# Interface mutations in a minibinder against a bacterial nucleotidyltransferase domain-containing protein

Target, a bacterial nucleotidyltransferase domain-containing protein: MLNTDIAREIIESMSHPPKPLKFILFGSYAYGQPHNDSDIDLLVVLDKSGKSIDYRSLIKNRQEISDRLFSLKKKYSIDLIVYTKEEWEELKSYGTSFILEIEEKGEHLI

Starting minibinder, 75 residues: NLEEILENFEPFDVELMDKLLKEVPKDSDDRKAFEELLDELKKVLKSKGYSKNRIRIAIHEVEVAYMYFLRKAQQ

This is the structural model for those sequences.
Amino acid sequence: MLNTDIAREIIESMSHPPKPLKFILFGSYAYGQPHNDSDIDLLVVLDKSGKSIDYRSLIKNRQEISDRLFSLKKKYSIDLIVYTKEEWEELKSYGTSFILEIEEKGEHLI
Amino acid sequence: NLEEILENFEPFDVELMDKLLKEVPKDSDDRKAFEELLDELKKVLKSKGYSKNRIRIAIHEVEVAYMYFLRKAQQ
Repeated sequence: MLNTDIAREIIESMSHPPKPLKFILFGSYAYGQPHNDSDIDLLVVLDKSGKSIDYRSLIKNRQEISDRLFSLKKKYSIDLIVYTKEEWEELKSYGTSFILEIEEKGEHLI
Repeated sequence: NLEEILENFEPFDVELMDKLLKEVPKDSDDRKAFEELLDELKKVLKSKGYSKNRIRIAIHEVEVAYMYFLRKAQQ
């Protein structure tokens, strides 16, 4: 397996259970002109029911995913946002340009 | 105060997020005040040298935190 592809490394780091429902690469690596110092911008949708009860709980979900990306974070600066399935559907229904751009232009890795 | 909170703001800092959201009035005009706060935050983050992408993420996160803050206030 080739491991020089950032997308492949992301998929491999998340290949064990519990598996997220979606990984969406956005920003310069998906629709910009990345360079060596560019951040990897990653949105993760969890296979987890419900919505976070507050912002603190949402950050806890993010930290759990961040911990799984430990090896990648040694090589790259990663901007990570993490939502449950219901939170992601809610954000898409609001239809902000930020969320719609990620959904429509992002590189859906799974 | 608001100026100090914005000048020290860091994305994903829950305590700073809580302080920021307390500065937004909770009446019927809160949306305009919130939008003005977001515009000011964009300016501050830009002056600190954050990338366009990082600023977009930070602004989005403040919007999400505000949404949760309003829901909690309704309970």

The target site combines nonpolar and aromatic side chains (F26, Y55, L58, I59, I81, Y83, L91, Y94, F98, I99) with acidic ones (D39, D41, D54, D79, E87, E90, E101) and basic ones (K51, R56, R62). The binder covers most of it with helix 4, using residues from N53 to K72. Binder helix 2 and the loop before it meet the target stretch from Y55 to R62.

None of these binders has been made or assayed, and all structures and binding effects are predictions. Each design is built from the current lead, initially the starting minibinder, and compared with it.

## 1. H60→K + M67→F

Binder H60 hydrogen-bonds to target Y83 and nestles against target L91, F98 and I99, while binder M67 rests on target Y94. The pair is predicted to be very harmful and is dropped. No reliable binding geometry emerges, so the new contacts are unknown. Placing a charged lysine among nonpolar side chains is a plausible cost, although the phenylalanine may contribute.

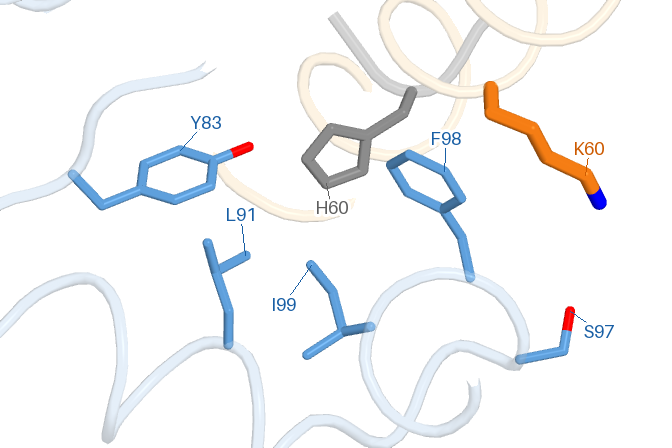
Binder H60→K with target Y83, L91, F98 and I99; the old side chain is gray, the new one orange and the target residues blue. Dashes in these pictures mark polar contacts in a single prediction; the text counts only contacts that most of the models share.

## 2. E61→F + Y68→Q

Binder E61 forms a salt bridge with target R62, hydrogen-bonds to target Y55 and Y83, and touches target I81. Binder Y68 lies against target S52, I53, D54 and L58 and hydrogen-bonds to target E87. The change is predicted to be harmless but brings no gain, so the lead stands.

F61 meets target L58 and I59, while Q68 touches target D54 and hydrogen-bonds to the backbone of target Y55. Binder D18 and L21 also reach that tyrosine. These gains may offset the contacts given up.

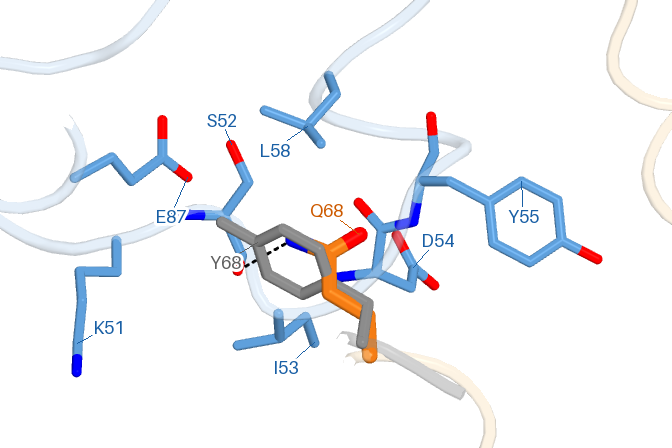
Binder Y68→Q with target S52, I53, D54, Y55, L58 and E87.

## 3. D18→E + R54→K

Binder D18, in helix 2, forms a salt bridge with target R56, and binder R54, in helix 4, pairs with target D39 and D79. These mutations are predicted to be helpful, and both pass into the new lead.

The new side chains preserve those salt bridges, and the longer E18 also touches target Y55, although binder E15 loses its pairing with target R56. Adjusting reach while keeping charge may improve the fit, but neither mutation can be credited alone.

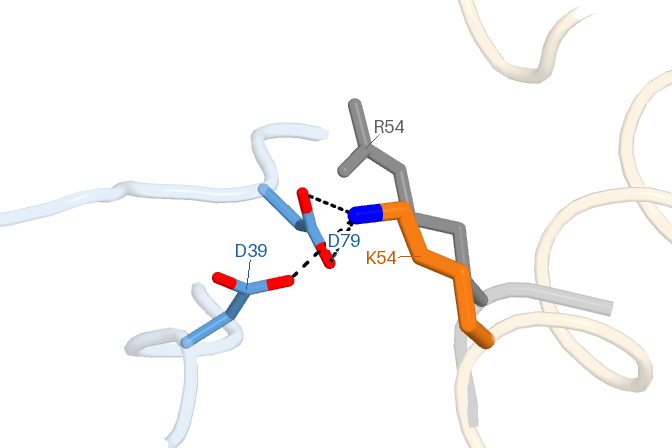
Binder R54→K with target D39 and D79.

## 4. R71→P + K72→A

In the current lead, binder R71 pairs with target E90 and hydrogen-bonds to target Y94, while lying near the like charge of target K51. Binder K72 pairs with target D54. Replacing both is predicted to be harmful, and the lead is kept.

Neither new residue holds a steady contact, and binder Y68 shifts from target S52 and D54 toward target E90. The lost salt bridges probably matter, and proline may also distort the end of the helix.

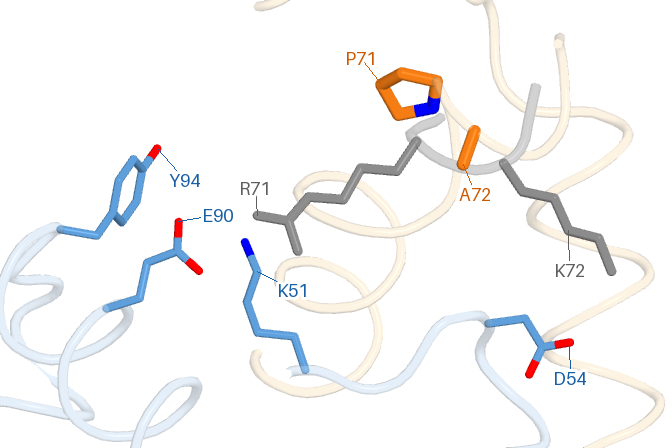
Binder R71→P + K72→A with target K51, D54, E90 and Y94.

## 5. F12→L + A65→L

Binder F12 reaches from its loop to target R62 and D79, and binder A65 sits against target Y55. This design is predicted to be harmful and is set aside.

L12 has no lasting contact with the target, whereas L65 still meets target Y55. Leucine may lack the reach and flat face of the ring at position 12, and the extra bulk at 65 could also play a part.

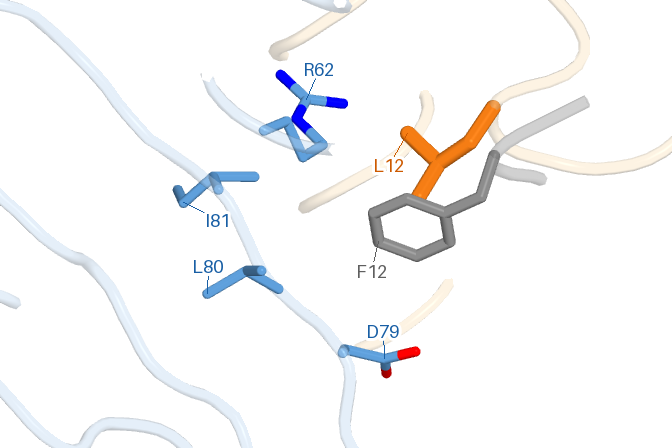
Binder F12→L with target R62, D79, L80 and I81.

## 6. F12→Y + H60→V

Binder F12 contacts target R62 and D79, while binder H60 links target Y83 with the L91, F98 and I99 patch. The combination is predicted to be harmful, leaving the lead unchanged.

Y12 stays on target R62 and adds a hydrogen bond to the backbone of target L80. V60 retains only target F98, and binder K54 loses its salt bridge to target D39. The new bond apparently cannot repay these losses.

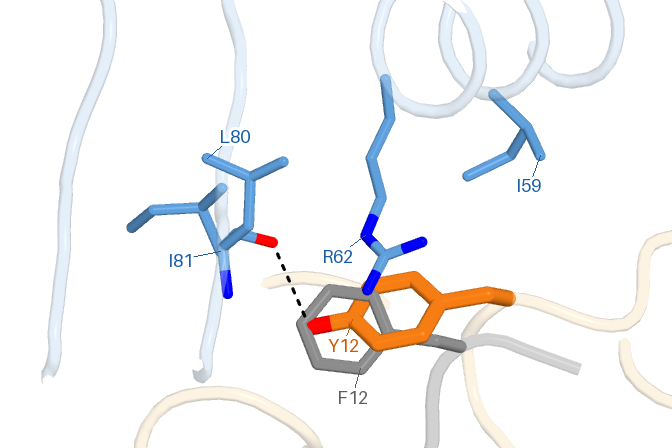
Binder F12→Y with target I59, R62, L80 and I81, the old binder overlaid on the new pose.

## 7. R56→E + H60→V

Binder R56 lies along target F98 and pairs with target E101. One helical turn away, binder H60 hydrogen-bonds to target Y83 beside the nonpolar patch. These mutations are predicted to be severely harmful and are not kept.

E56 still touches target F98, and V60 here reaches target L91, F98 and I99, but the salt bridge and hydrogen bond are gone. Nonpolar contact alone seems insufficient, and an acid near target E101 may add repulsion.

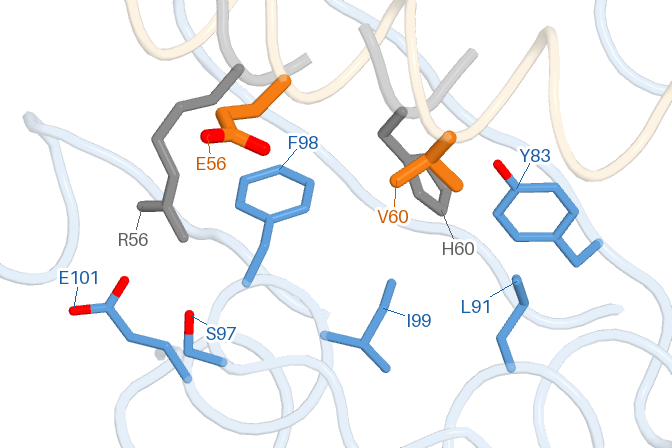
Binder R56→E + H60→V with target Y83, L91, F98, I99 and E101.

## 8. H60→Y + M67→N

Binder H60 offers target Y83 a hydrogen-bonding ring nitrogen, and binder M67 covers target Y94. The pair is predicted to be very harmful, so the lead stays.

Y60 keeps the contacts with target L91, F98 and I99 but not the bond to target Y83. N67 makes no stable contact, and binder R71 also lets go of target Y94. A larger ring probably cannot reproduce histidine's polar geometry, though the losses around target Y94 could matter as much.

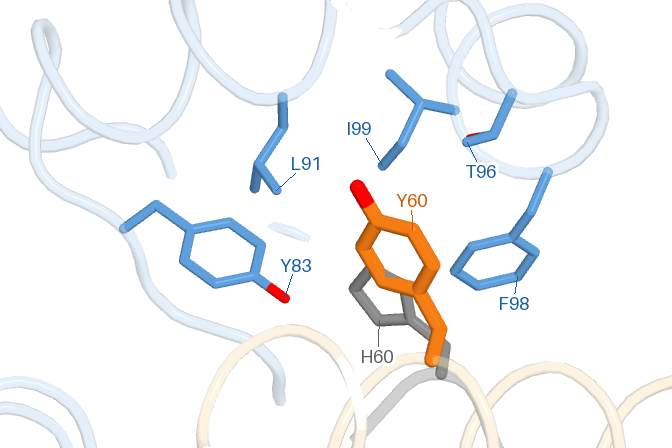
Binder H60→Y with target Y83, L91, T96, F98 and I99.

## 9. M67→V + K72→H

Binder M67 leans on target Y94, and binder K72 forms a salt bridge with target D54. The substitutions are predicted to be harmful and are discarded.

V67 does not engage the target, H72 only grazes target I53, and binder R71 loses its hydrogen bond to target Y94. Long, flexible side chains may be needed to span the gap here, and a mostly neutral histidine is a poor stand-in for lysine's charge.

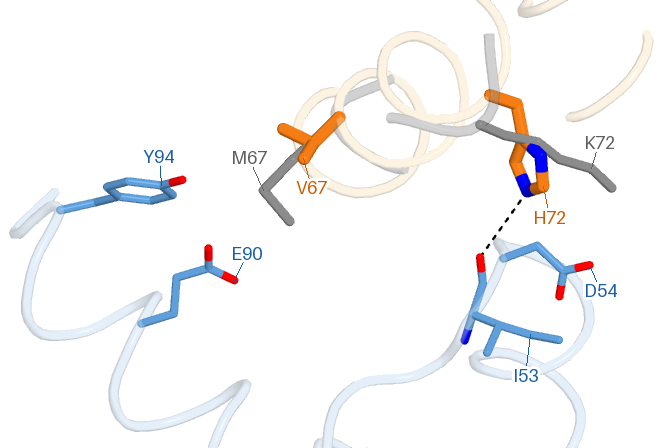
Binder M67→V + K72→H with target I53, D54, E90 and Y94.

## 10. M17→R + E61→Y

Binder M17, in helix 2, rests on target Y55. Binder E61 pairs with target R62 and touches target I81. This design is predicted to be strongly harmful and goes no further.

R17 only brushes target Y55, while Y61 trades the glutamate's contacts for a hydrogen bond to the backbone of target L80. Binder F12 and K54 both lose packing against target D79. Poorer cover of target Y55 and displacement by the bulky new ring are both possible causes.

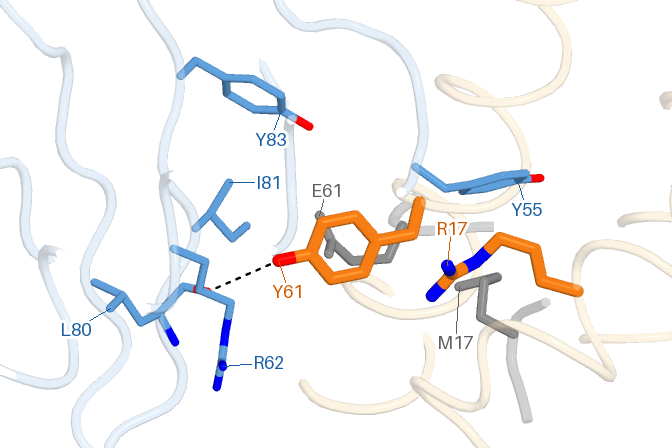
Binder M17→R + E61→Y with target Y55, R62, L80, I81 and Y83.

## 11. M67→E + Y68→E

Binder M67 contacts target Y94, and binder Y68 spans target S52, D54 and L58 while hydrogen-bonding to target E87. Introducing the glutamates is predicted to be very harmful, and the lead is retained.

The binder can no longer be placed on the target with confidence. A likely explanation is that the new acids would face target D54, E87 and E90, replacing favorable packing with charge repulsion.

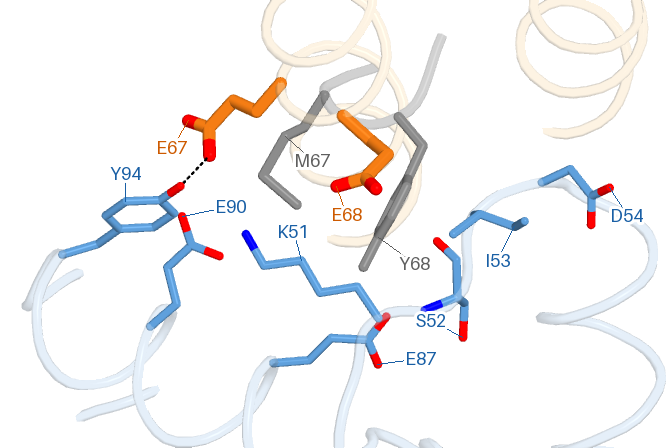
Binder M67→E + Y68→E with target S52, D54, E87, E90 and Y94.

## 12. Y68→E + R71→A

Binder Y68 hydrogen-bonds to target E87, and binder R71 engages target E90 and Y94. Together the mutations are predicted to be severely harmful, and neither is carried forward.

The modelled complex is too uncertain for contacts to be assigned. Adding an acid and removing a base both make this end of helix 4 more negative, which probably suits the acidic surface opposite poorly. The neutral glutamine tolerated at position 68 in design 2 fits that reading.

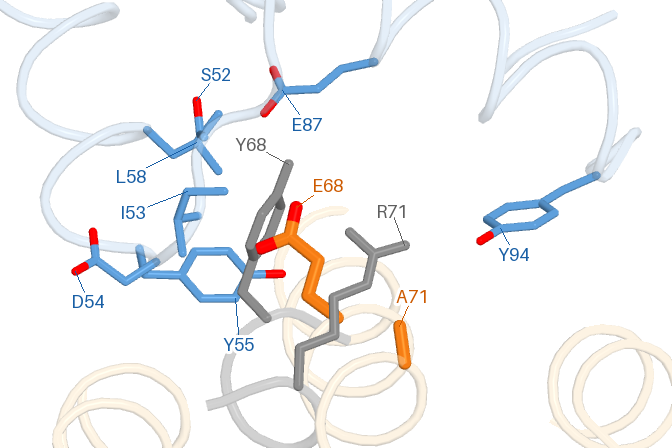
Binder Y68→E + R71→A with target S52, D54, L58, E87 and Y94.

## 13. E18→A + E61→F

Binder E18 pairs with target R56 and touches target Y55, while binder E61 pairs with target R62 and touches target I81. The change is predicted to be very harmful and is rejected.

A18 still meets target Y55 and F61 finds target L58, but neither can form a salt bridge. Binder Y68 and R71 also lose their hydrogen bonds. F61 is tolerated in design 2, where position 18 remains acidic, so losing that acid may matter, although the designs differ elsewhere too.

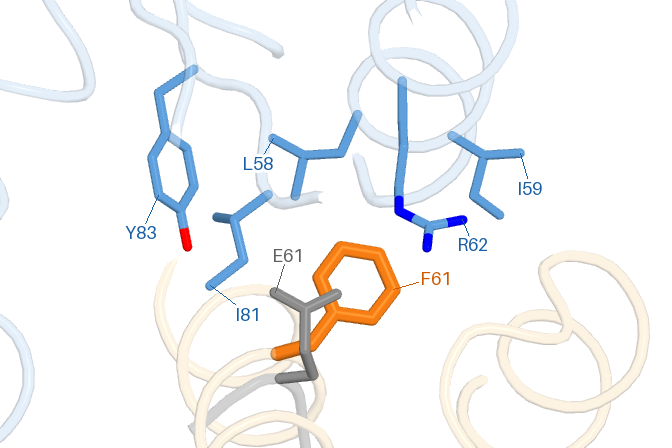
Binder E61→F with target L58, I59, R62, I81 and Y83.

## 14. R71→M + Q75→N

Binder R71 interacts with target E90 and Y94 close to target K51, and the binder's terminal Q75 just skims target I53. This pair is predicted to be strongly harmful, so the lead is unchanged.

Neither replacement stays in contact with the target, and binder A65 parts from target Y55. Since Q75 contributes little contact, the arginine is the likelier loss. Its polar bonds seem to outweigh any repulsion from target K51.

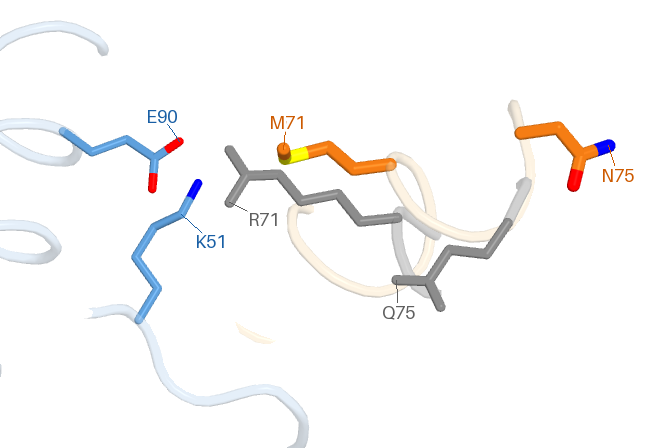
Binder R71→M + Q75→N with target K51 and E90, the old binder overlaid on the new pose.

## 15. V14→F + R56→L

Binder V14 touches target I59, and binder R56 combines contact with target F98 and a salt bridge to target E101. The design is predicted to be harmful and is not adopted.

F14 spreads over target Y55, R56 and I59. L56 keeps target F98 but cannot pair with target E101. As in design 7, the missing charge may be the cost, and wider contact at position 14 does not appear to compensate.

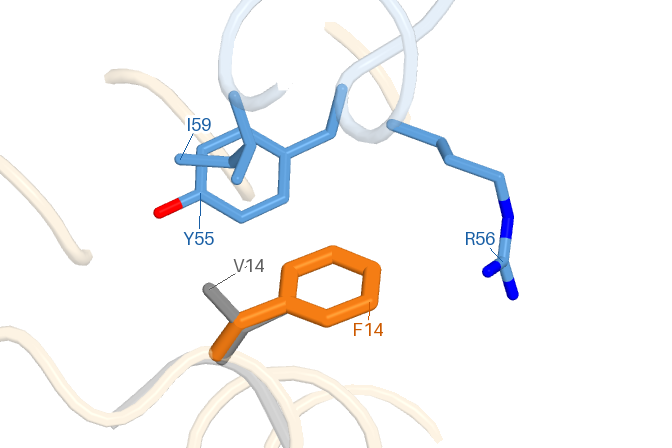
Binder V14→F with target Y55, R56 and I59.

## 16. N53→M + E61→I

Binder N53 hydrogen-bonds to target D41, and binder E61 pairs with target R62 beside target I81. The mutations are predicted to be helpful, and this design becomes the current lead.

M53 lies against target F26, and I61 against target Y55. That tyrosine also gains contact with binder V14 and a hydrogen bond to the backbone of binder P11, while binder F12 reaches target I59. Better nonpolar packing plausibly outweighs the polar bonds surrendered, but the share of each mutation is unresolved.

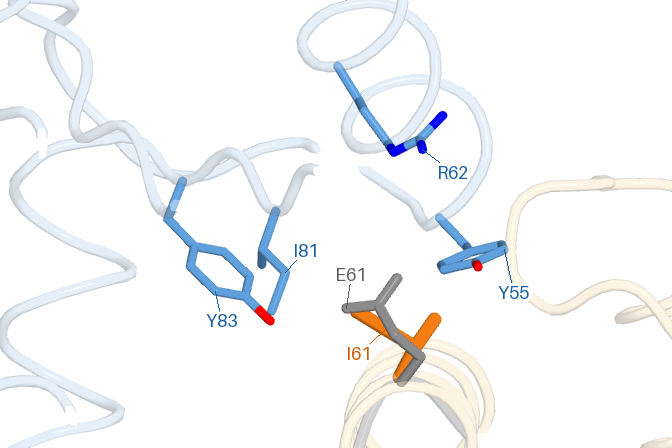
Binder E61→I with target Y55, R62, I81 and Y83.

## 17. I61→R + A65→L

Binder I61 and A65, a helical turn apart, both contact target Y55. Changing them is predicted to be very harmful, and the lead holds.

R61 hydrogen-bonds to the backbone of target L80 but presses against the like-charged target R62. L65 remains on target Y55, while binder P11 loses its bond there and binder F12 leaves target I59 and R62. Repulsion and crowding may together dislodge the loop.

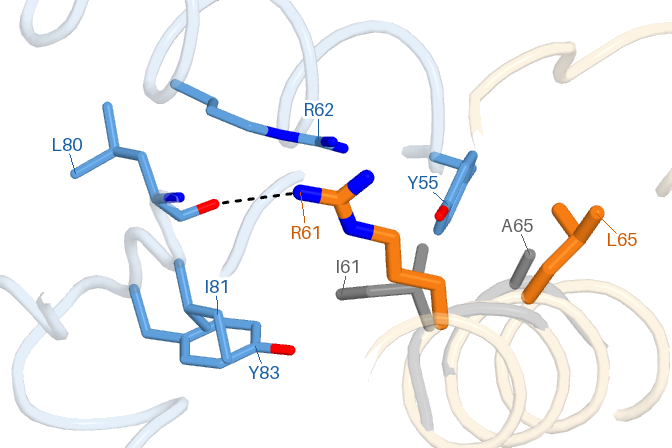
Binder I61→R + A65→L with target Y55, R62, L80, I81 and Y83.

## 18. M17→L + K54→P

Binder M17 sits on target Y55, and binder K54 bridges target D39 and D79. This combination is predicted to be severely harmful and is dropped.

No dependable arrangement of the complex is obtained. Proline removes the charge that matches the target aspartates and may disturb helix 4, making it the likelier cause, though an effect of L17 cannot be excluded.

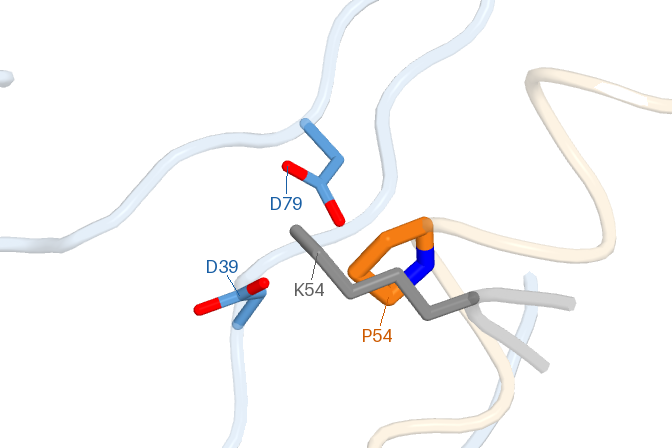
Binder K54→P with target D39 and D79.

## 19. E18→M + R71→T

In the current lead, binder E18 makes only glancing contact with target R56, and binder R71 pairs with target E90 near target K51. The mutations are predicted to be very harmful, and neither is kept.

M18 reaches target Y55, but T71 has no persistent partner. Binder P11 loses its hydrogen bond to target Y55, and binder F12 leaves target I59. The missing salt bridge fits the other results at position 71, and methionine may also disturb the arrangement around target Y55.

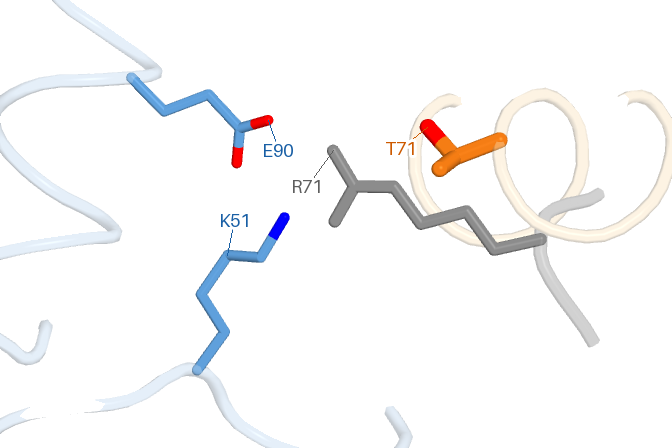
Binder R71→T with target K51 and E90.

## The best design and what the target favors

The best design overall is design 16, carrying D18→E + N53→M + R54→K + E61→I. Together these mutations are predicted to be very helpful relative to the start.

Final sequence: NLEEILENFEPFDVELMEKLLKEVPKDSDDRKAFEELLDELKKVLKSKGYSKMKIRIAIHIVEVAYMYFLRKAQQ

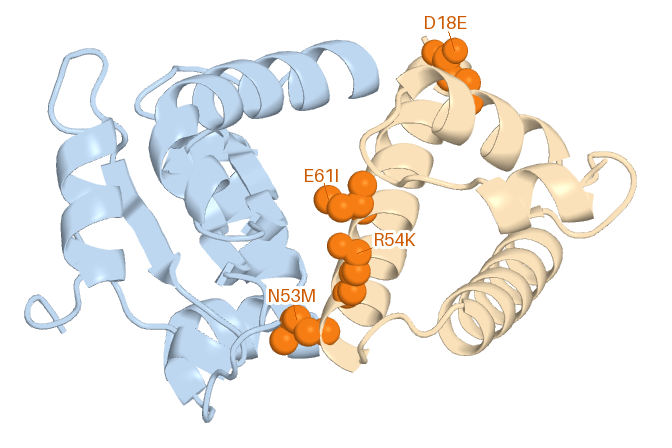
The whole final complex, with the target pale blue, the binder pale orange and the side chains that differ from the start as orange spheres.

The predictions favor a helix with a largely nonpolar middle and positive charges facing the target's acids. Because all mutations come in pairs, preferences at single positions are inferences.

At the center, binder M53 and I57 cover target F26, with I57 extending to target I81 and F98, and binder V64 meets target Y83. Position 60 favors histidine, which both fits the target L91, F98 and I99 patch and hydrogen-bonds to target Y83. Target Y55 is surrounded by binder V14, M17, I61 and A65 and bonded to the P11 backbone, suggesting that nonpolar side chains of modest size suit it. Nearby, phenylalanine at binder position 12 covers target I59 and R62.

Around this core, the predictions favor basic residues at binder position 54 for target D39 and D79, at 56 for target E101, and at 71 for target E90. Position 68 suits a neutral hydrogen-bonding residue such as tyrosine. Designs replacing binder M67 or K72, or removing the acid at 18, all fare worse, although these residues are not among the main final contacts.

The changes to avoid are acids at binder positions 56, 67 and 68, a positive charge at 61 beside target R62, proline in helix 4, and any substitution that gives up the hydrogen bond of binder H60 or the salt bridge of binder R71.